# Side-chain replacements in a minibinder against a tetratricopeptide repeat protein

The target is a tetratricopeptide repeat protein from Rhodobacterales, and the sequence shown may be one domain of it. The site is a mostly helical surface near the C-terminus of this sequence, where nonpolar side chains lie among charged ones.

Target sequence: MGLQMNILCYFVSTLFVTVGLAQPAHAQSSINDLMNDLNSSGPVEAKRLSREIERLWSQSGSVSIDLLLRRGREATEAGDFDVAIEHLTAVTDHAPNFAEGWHARATAFYLKGLYGPALDDLQKALLLNPNNYNAIFGLGMMLTEFGDLDRAEQAFSQVIDLNPNHENASNALERLTMDGIGREL

The starting binder is a three-helix design of 68 residues: MVDASKLSRVEMIAVIKEIFKQLNPEQQEEFKEIIQEYLDFVDETPLDDEERRQALAALLTYLKEKFS

In silico complex, binder last:
């Protein structure tokens, strides 16, 4: 009687865990494995791994949201920032928990020179995906432009902690440190 | 002497910064001149990612030898 009651509680707990394991937990485990490999890889393998990680981060689970994200990024690359923001606002409106939508819109705002909205969206992106080393790098670049060099160094160091072969962050951190020596930090 | 090629770029940057802090003001001015020469070199020279890392390692090695 008591053992069977404990087994029933165990089955209820197992059912919740099993449901979680049947969900995108496999995809999340795959991203975590790629991130671990990225942390310990050489430069050539790191480029392959980062492309795959970033591809997975760009998958919302909705074909229509993924299309809007692509169109927004293409418009950003073409310098059509108003069109980019329009598409990416549709992404953030319909998929508010999709971190890459916020990150992509932050990039478009930043390139348009709208730094307030860019920072707001970047903070949202990092709340939803704190491991997005490209979003952290973007934050570091904005902090550099604002003159908050201590926080910029912290941001670039965090990028390198996640992706030791992130060359732009390594170059930025090096430049900040060497310029700081010239100014007598 | 610590082999700079075994340090990460972040570790090398941290060591360079720490060496500077421990120098007297005359040595700090000489150190700054070396840093400016390094920055001019990397700005003027097309370096791939590994060459950039090697340049930083060479700088650290030179600074340790000169100011130790």
């Amino acid at each position: 009687m008591g053992l069977q009651m404990n087994i029933l509680c165990y089955f209820v707990s197992t059912l919740f865990v099993t449901v979680g394991l049947a969900q995108p937990a496999h995809a999340q485990s795959s991203i975590n494995d790629l991130m671990n490999d990225l942390n310990s890889s050489g430069p050539v393998e790191a480029k392959r791994l980062s492309r795959e990680i970033e591809r997975l981060w760009s998958q919302s689970g909705s074909v229509s949201i993924d299309l809007l994200l692509r169109r927004g990024r293409e418009a950003t690359e073409a310098g059509d920032f108003d069109v980019a923001i329009e598409h990416l606002t549709a992404v953030t409106d319909h998929a508010p928990n999709f971190a890459e939508g916020w990150h992509a819109r932050a990039t478009a705002f930043y390139l348009k020179g709208l730094y307030g909205p860019a920072l707001d969206d970047l903070q949202k992106a990092l709340l939803l995906n704190p491991n997005n080393y490209n979003a952290i790098f973007g934050l570091g670049m904005m902090l550099t432009e604002f003159g908050d060099l201590d926080r910029a160094e912290q941001a670039f160091s965090q990028v390198i902690d996640l992706n030791p072969n992130h060359e732009n962050a390594s170059n930025a951190l090096e430049r900040l440190t060497m310029d700081g020596i010239g100014r007598e930090l | 002497m610590v082999d700079a090629s075994k340090l990460s770029r972040v570790e090398m940057i941290a060591v360079i910064k720490e060496i500077f802090k421990q120098l007297n003001p005359e040595q700090q001015e000489e150190f700054k001149e070396i840093i400016q020469e390094y920055l001019d070199f990397v700005d003027e020279t097309p370096l791939d990612d590994e060459e950039r890392r090697q340049a930083l390692a060479a700088l650290l090695t030179y600074l340790k030898e000169k100011f130790s």

All structures and outcomes are computed rather than measured, with each effect drawn from a comparison of predicted interfaces. Each variant is made from the template, meaning the best design so far, and judged against it. Replacements are always in the binder, and residues numbered above 68 always belong to the target.

## Nonpolar contacts of helices 1 and 2

The first variant combines Val10Ala and Gln28Lys. Val10, in helix 1, rests against target Ile160 and Leu173, while Gln28, in helix 2, has no lasting contact with the target. After these replacements, the binder is predicted to lose affinity relative to the template, which is retained. The variant has no reliable placement on the target. Shortening valine plausibly removes useful nonpolar contact, although the two replacements are not separated here.

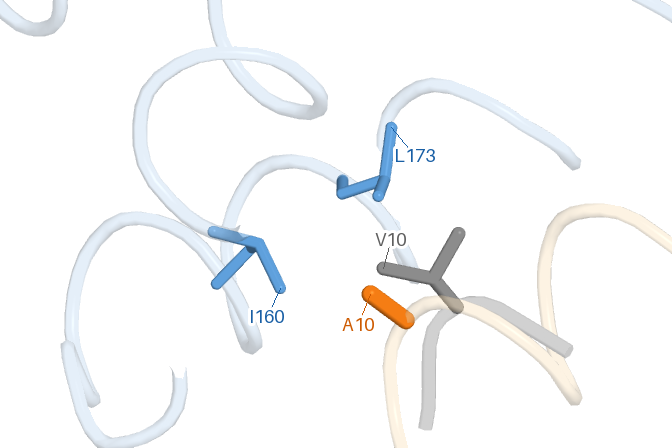
Val10Ala is shown with the old side chain in gray, the new one in orange, and target Ile160 and Leu173 in blue. Throughout, dashed lines are the polar contacts of just the one model drawn; the text goes by what most predictions agree on, which may be fewer bonds.

Leu39Trp enlarges a helix 2 residue that lies against target Met178. This replacement sharply lowers predicted affinity and is dropped. No well-defined complex emerges, possibly because the broad, rigid indole ring does not fit the space that leucine occupies.

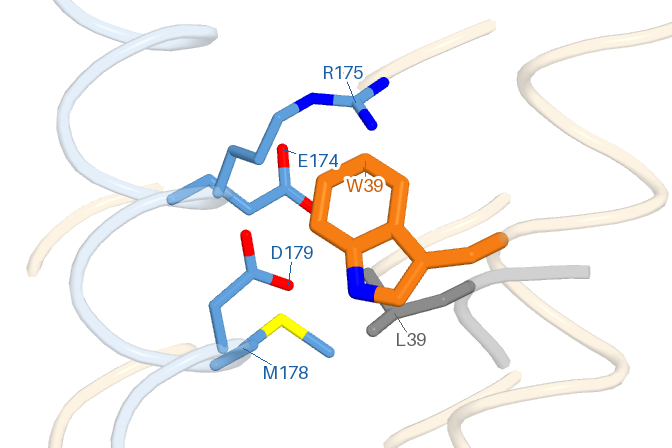
Leu39Trp is shown with target Glu174, Arg175, Met178 and Asp179.

Leu39Met gives the same neighbor of target Met178 an unbranched side chain. Against the template, it is predicted to make a better binder, and this variant becomes the template. Met39 keeps the Met178 contact and also reaches target Arg175. Methionine is longer and more flexible than leucine, which probably lets it settle along both residues without crowding them.

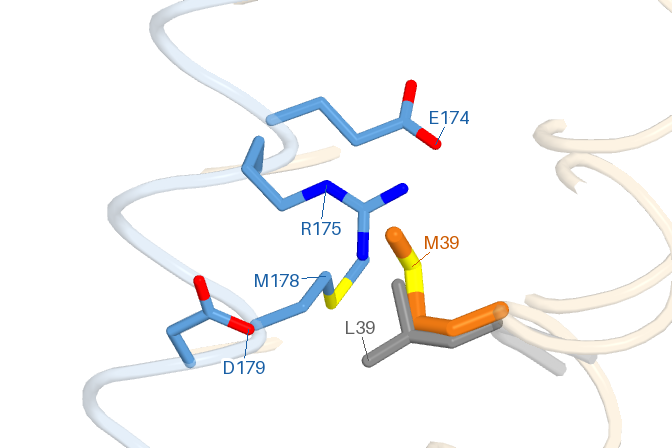
Leu39Met is shown with target Glu174, Arg175, Met178 and Asp179.

## The surroundings of target Glu174

Arg9Lys, Lys17Gln and Arg52Pro alter three basic residues. In helix 1, Arg9 touches target Ser170, hydrogen-bonds to Asn171 and forms a salt bridge with Glu174, while Lys17 pairs with Glu153 and touches Thr177. Arg52 also pairs with Glu174, from helix 3. Computed affinity for the target worsens greatly, and the template stands. The binding pose becomes uncertain. Lost charge pairing and a proline-induced distortion of helix 3 are both reasonable explanations.

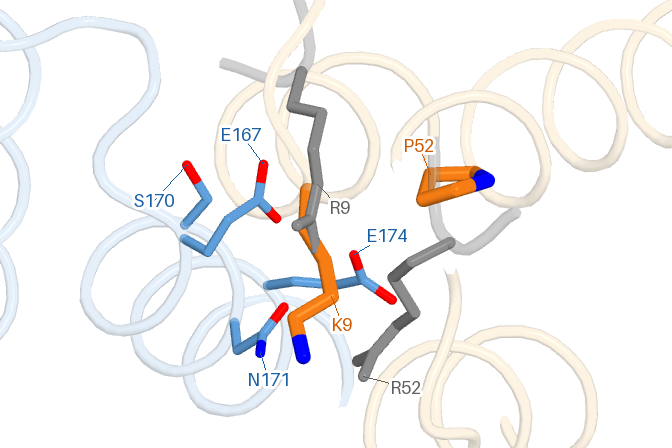
Arg9Lys and Arg52Pro are overlaid on the template's pose, beside target Glu167, Ser170, Asn171 and Glu174.

The next variant carries Arg9Glu, Lys32Arg and Leu56Phe. Arg9 engages target Ser170, Asn171 and Glu174, Lys32 in helix 2 leans on Ile181, and Leu56 in helix 3 only grazes Glu174 and Met178. After these replacements, the binder is expected to hold the target far more loosely than the template does, so none is kept. It cannot be positioned with confidence. Glu9 would put a negative charge next to target Glu174, a likely source of repulsion, though the other replacements may contribute.

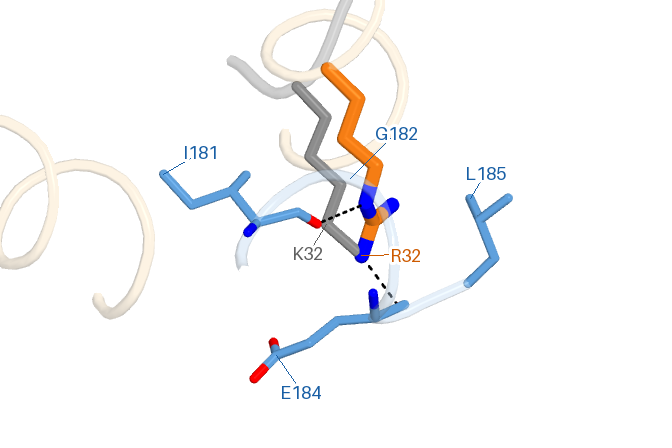
Lys32Arg is shown with target Ile181, Gly182, Glu184 and Leu185.

Arg52Ser changes only the helix 3 partner of target Glu174. The binder shows a large predicted loss in affinity, and the template keeps its arginine. No dependable pose is found. Serine is short and uncharged, so this isolated replacement suggests that the salt bridge from position 52 matters even when Arg9 is present.

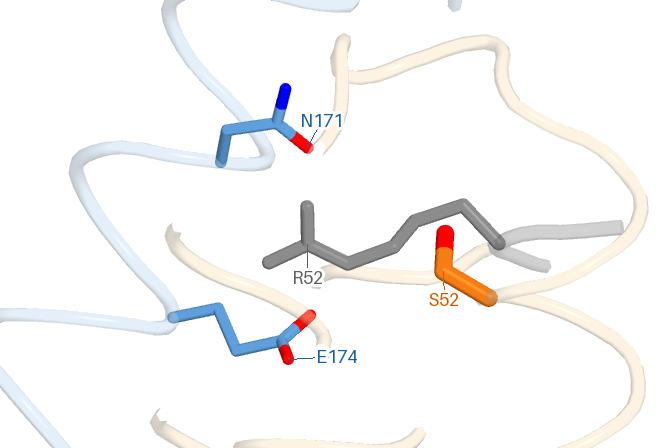
Arg52Ser is overlaid on the template's pose, beside target Asn171 and Glu174.

Ile13Leu moves the branch point of a helix 1 side chain that, in the current template, contacts target Glu174 and Thr177. The replacement raises predicted affinity and is carried forward. Leu13 touches target Leu173 as well as both earlier partners, and binder Tyr38 gains a contact with Met178. Because the two side chains are isomers, the benefit probably reflects shape, perhaps helped by leucine's greater preference for helices.

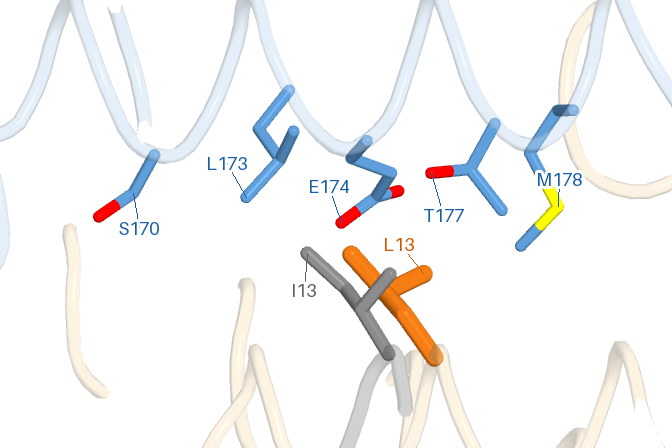
Ile13Leu is shown with target Ser170, Leu173, Glu174, Thr177 and Met178.

Leu13Asn is paired with Lys17Met. Leu13 lies across target Leu173, Glu174 and Thr177, and Lys17 bridges to Glu153 while touching Thr177. Against the template, the pair is predicted to make a much poorer binder, and it is discarded. The complex is no longer well defined. Asparagine brings a polar amide into a closely packed spot and methionine cannot form the salt bridge, so either could be responsible.

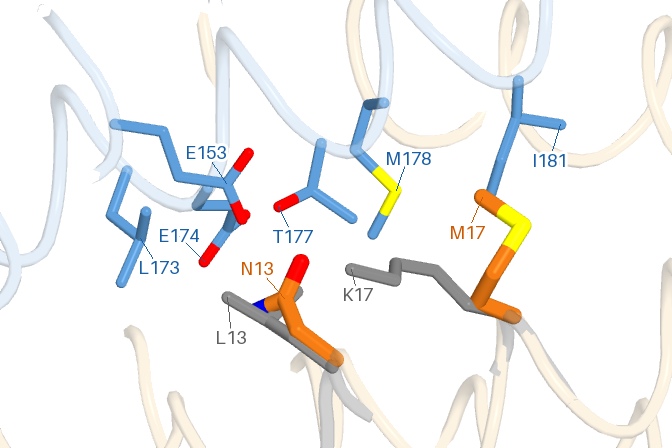
Leu13Asn and Lys17Met are overlaid on the template's pose, with target residues including Glu153, Leu173, Glu174 and Thr177.

## The flanks near target Ile160, Glu167 and Ile181

Gln28Lys returns, now with Asp49Gly. Gln28 has no persistent target partner, whereas Asp49, in helix 3, sits against the similarly charged target Glu167. Modelled affinity improves, and both replacements enter the template. Lys28 still has no regular partner, while the backbone of Gly49 hydrogen-bonds to Glu167. Exchanging repulsion for a hydrogen bond is a plausible explanation, but neither replacement is tested alone.

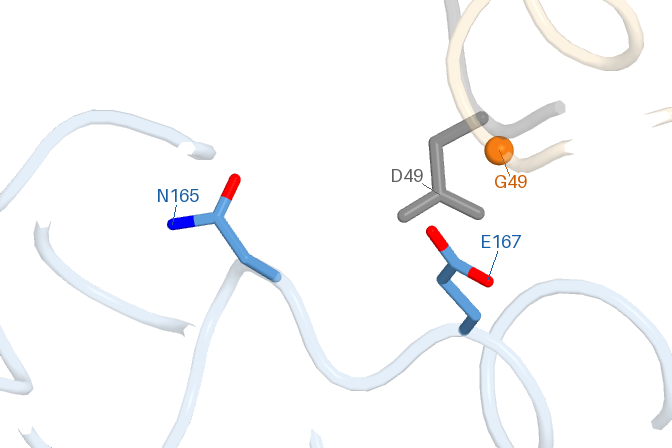
Asp49Gly is shown with target Asn165 and Glu167.

Phe31Leu removes a helix 2 ring that rests on target Ile181. After this replacement, the binder is predicted to hold the target about as tightly as the template does, and Phe31 stays. Leu31 makes no sustained contact, but binder Ile35 now meets Ile181, which may compensate.

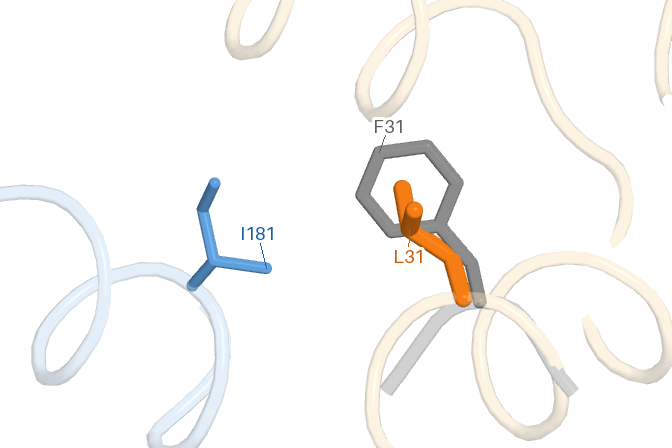
Phe31Leu is shown with target Ile181.

Val10Ile adds a carbon to a side chain that contacts target Ile160 in this template. The variant shows parity with the template in predicted affinity and is not adopted. Ile10 touches target Leu173 instead, apparently trading one nonpolar contact for another of similar value.

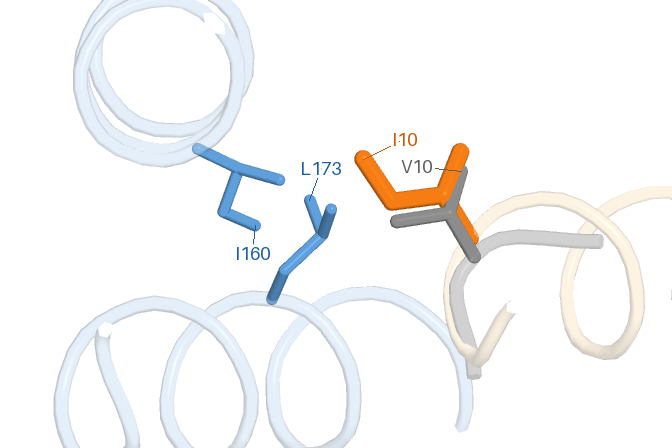
Val10Ile is shown with target Ile160 and Leu173.

## Charged contacts and their neighbors

Arg9Ala, Arg52Val and Leu56Glu replace both arginines that pair with target Glu174, along with the leucine that brushes Glu174 and Met178. Arg9 also contacts Ser170 and Asn171. Together the replacements lower computed affinity severely and are rejected. No credible binding arrangement remains. The likely cause is electrostatic, since Glu174 loses its positive partners and may gain an acidic neighbor.

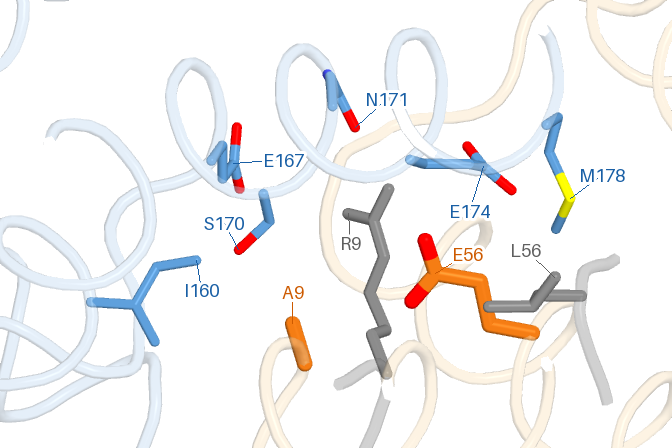
Arg9Ala and Leu56Glu are shown with target residues including Ser170, Asn171, Glu174 and Met178.

Another variant combines Lys32Ala, Met39Thr and Gly49His. In the template, Lys32 lies along target Ile181, Gly182 and Glu184 and hydrogen-bonds to the Glu184 backbone. Met39 covers Arg175 and Met178, and the Gly49 backbone bonds to Glu167. The combination is predicted to leave binding essentially unchanged, and the template is retained. Ala32 touches target Leu185, Thr39 only skims Arg175 and Met178, His49 meets Asn165 and Glu167, and binder Ile35 picks up Ile181. Gains may offset losses, so the individual replacements need not be neutral.

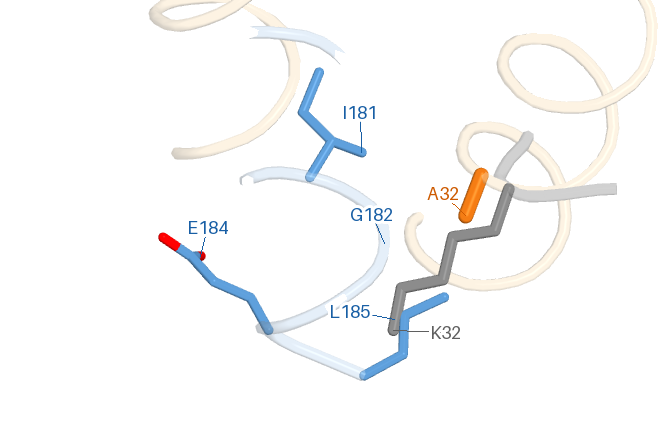
Lys32Ala is shown with target Ile181, Gly182, Glu184 and Leu185.

Arg9Lys is next joined by Ile16Met and Leu60Phe. Arg9 has its usual target partners, Ser170, Asn171 and Glu174. Ile16 in helix 1 lightly contacts Met178 and Ile181, and Leu60 in helix 3 has no stable contact. Predicted affinity worsens, and the variant is set aside. The binder shifts on the target, with Met16 against Met178 and Phe60 still unengaged. Lys9 keeps the Glu174 salt bridge and hydrogen-bonds to the side chain and backbone of Ser170, but no longer to Asn171. That loss may matter, although the shift and the other replacements obscure the cause.

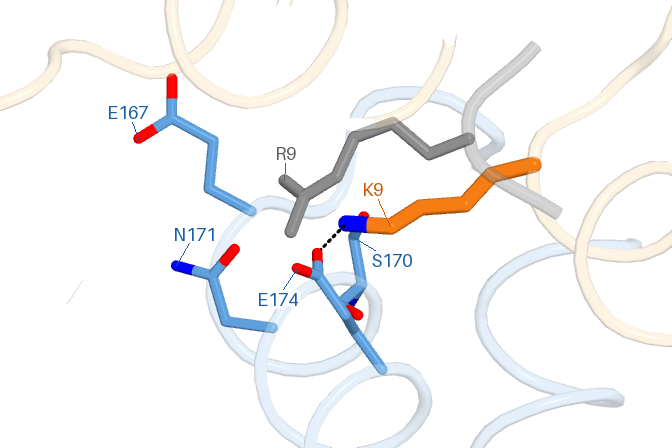
Arg9Lys is shown with target Glu167, Ser170, Asn171 and Glu174.

Asp43Glu lengthens the helix 2 acid that pairs with target Arg175. The binder is expected to hold on about as tightly as the template, which keeps Asp43. Glu43 forms the same salt bridge, suggesting that this pairing can accommodate either length.

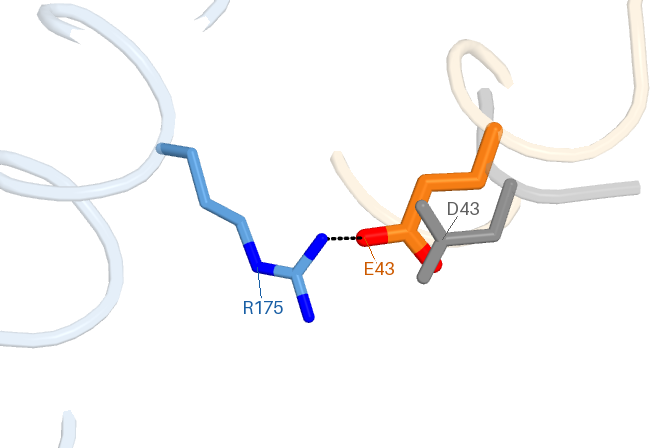
Asp43Glu is shown with target Arg175.

## Positions outside the contact surface

Glu37Gln, Lys64Gln and Ser68Gln place glutamine in helix 2, helix 3 and the binder's terminal loop, respectively. None of the original residues contacts the target consistently. After these replacements, the binder shows a predicted gain in affinity and becomes the template. The glutamines make no consistent contacts either, so the interface contacts do not explain the result.

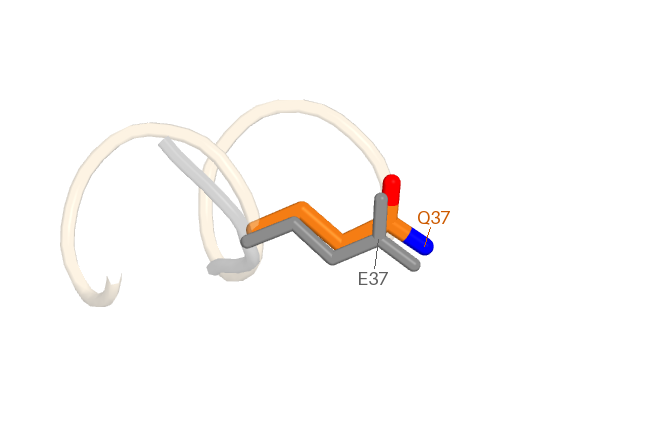
Glu37Gln is shown with no target residue near enough to be drawn.

## The contact face of helix 1

Arg9Lys is now combined with Phe20Leu. Arg9 engages target Ser170, Asn171 and Glu174, while Phe20, farther along helix 1, rests on Ile181 and Glu184. The pair greatly lowers predicted affinity and is not kept. Leu20 touches the same residues as phenylalanine, and Lys9 bonds to Ser170 and pairs with Glu174 but again misses Asn171. Losing arginine's broad hydrogen-bonding group, the aromatic surface at position 20, or both may be responsible, though the contacts change little for so large an effect.

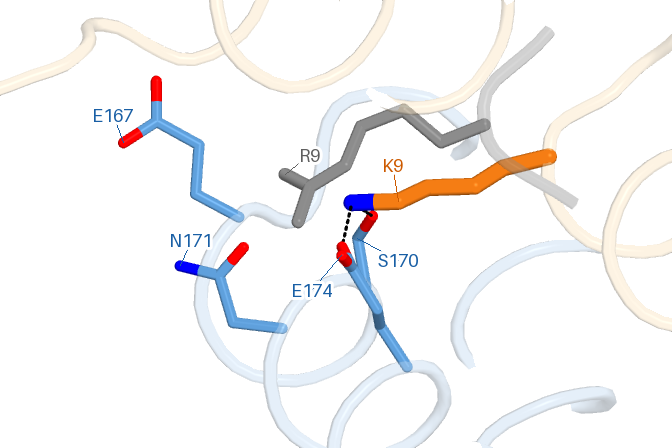
Arg9Lys is shown beside target Glu167, Ser170, Asn171 and Glu174.

Leu13Lys and Phe20Tyr alter the leucine lying on target Leu173, Glu174 and Thr177 and the ring lying on Ile181 and Glu184. Against the template, they are predicted to make a far poorer binder, and neither is adopted. The variant has no trustworthy pose. Burying a lysine charge at position 13 may be costly even near Glu174, but an effect of the tyrosine hydroxyl cannot be excluded.

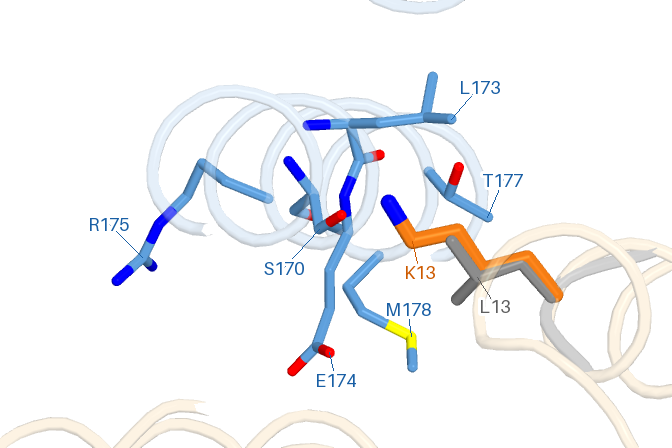
Leu13Lys is overlaid on the template's pose, with target residues including Leu173, Glu174 and Thr177.

## The interface as a whole

The best design overall carries Ile13Leu, Gln28Lys, Glu37Gln, Leu39Met, Asp49Gly, Lys64Gln and Ser68Gln. It is predicted to bind far better than the starting design, and its interface is modelled with confidence.

Final sequence: MVDASKLSRVEMLAVIKEIFKQLNPEQKEEFKEIIQQYMDFVDETPLDGEERRQALAALLTYLQEKFQ

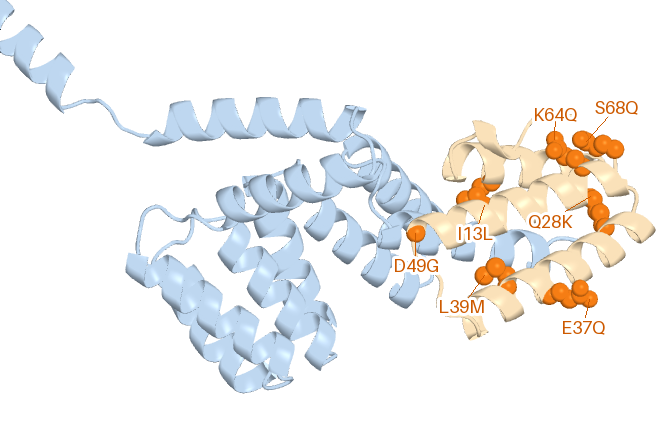
The final complex is shown with the target in pale blue, the binder in pale orange, and side chains that differ from the start as orange spheres.

The predictions favor a binder that surrounds target Glu174 with arginines at positions 9 and 52, alongside a hydrogen bond from Tyr38, which is never varied. The evidence is direct for Arg52. Every variant lacking Arg9 also fares worse, even with lysine there, but each carries other replacements. Binder Lys17 and an acid of either length at position 43 supply further charge pairs, with target Glu153 and Arg175.

Along the target surface from Leu173 to Ile181, the predictions favor nonpolar side chains of suitable shape: leucine over isoleucine at binder position 13, and methionine over leucine at 39. Valine or isoleucine serves at 10, and phenylalanine or leucine at 31. Phenylalanine at 20 and a non-acidic residue at 49, facing target Glu167, also appear preferable, on the evidence of combined replacements only.

The clearest things to avoid are tryptophan at binder position 39 and the loss of Arg52. Less directly, the predictions also disfavor a polar or charged residue at 13, alanine at 10, and new acidic side chains near target Glu174.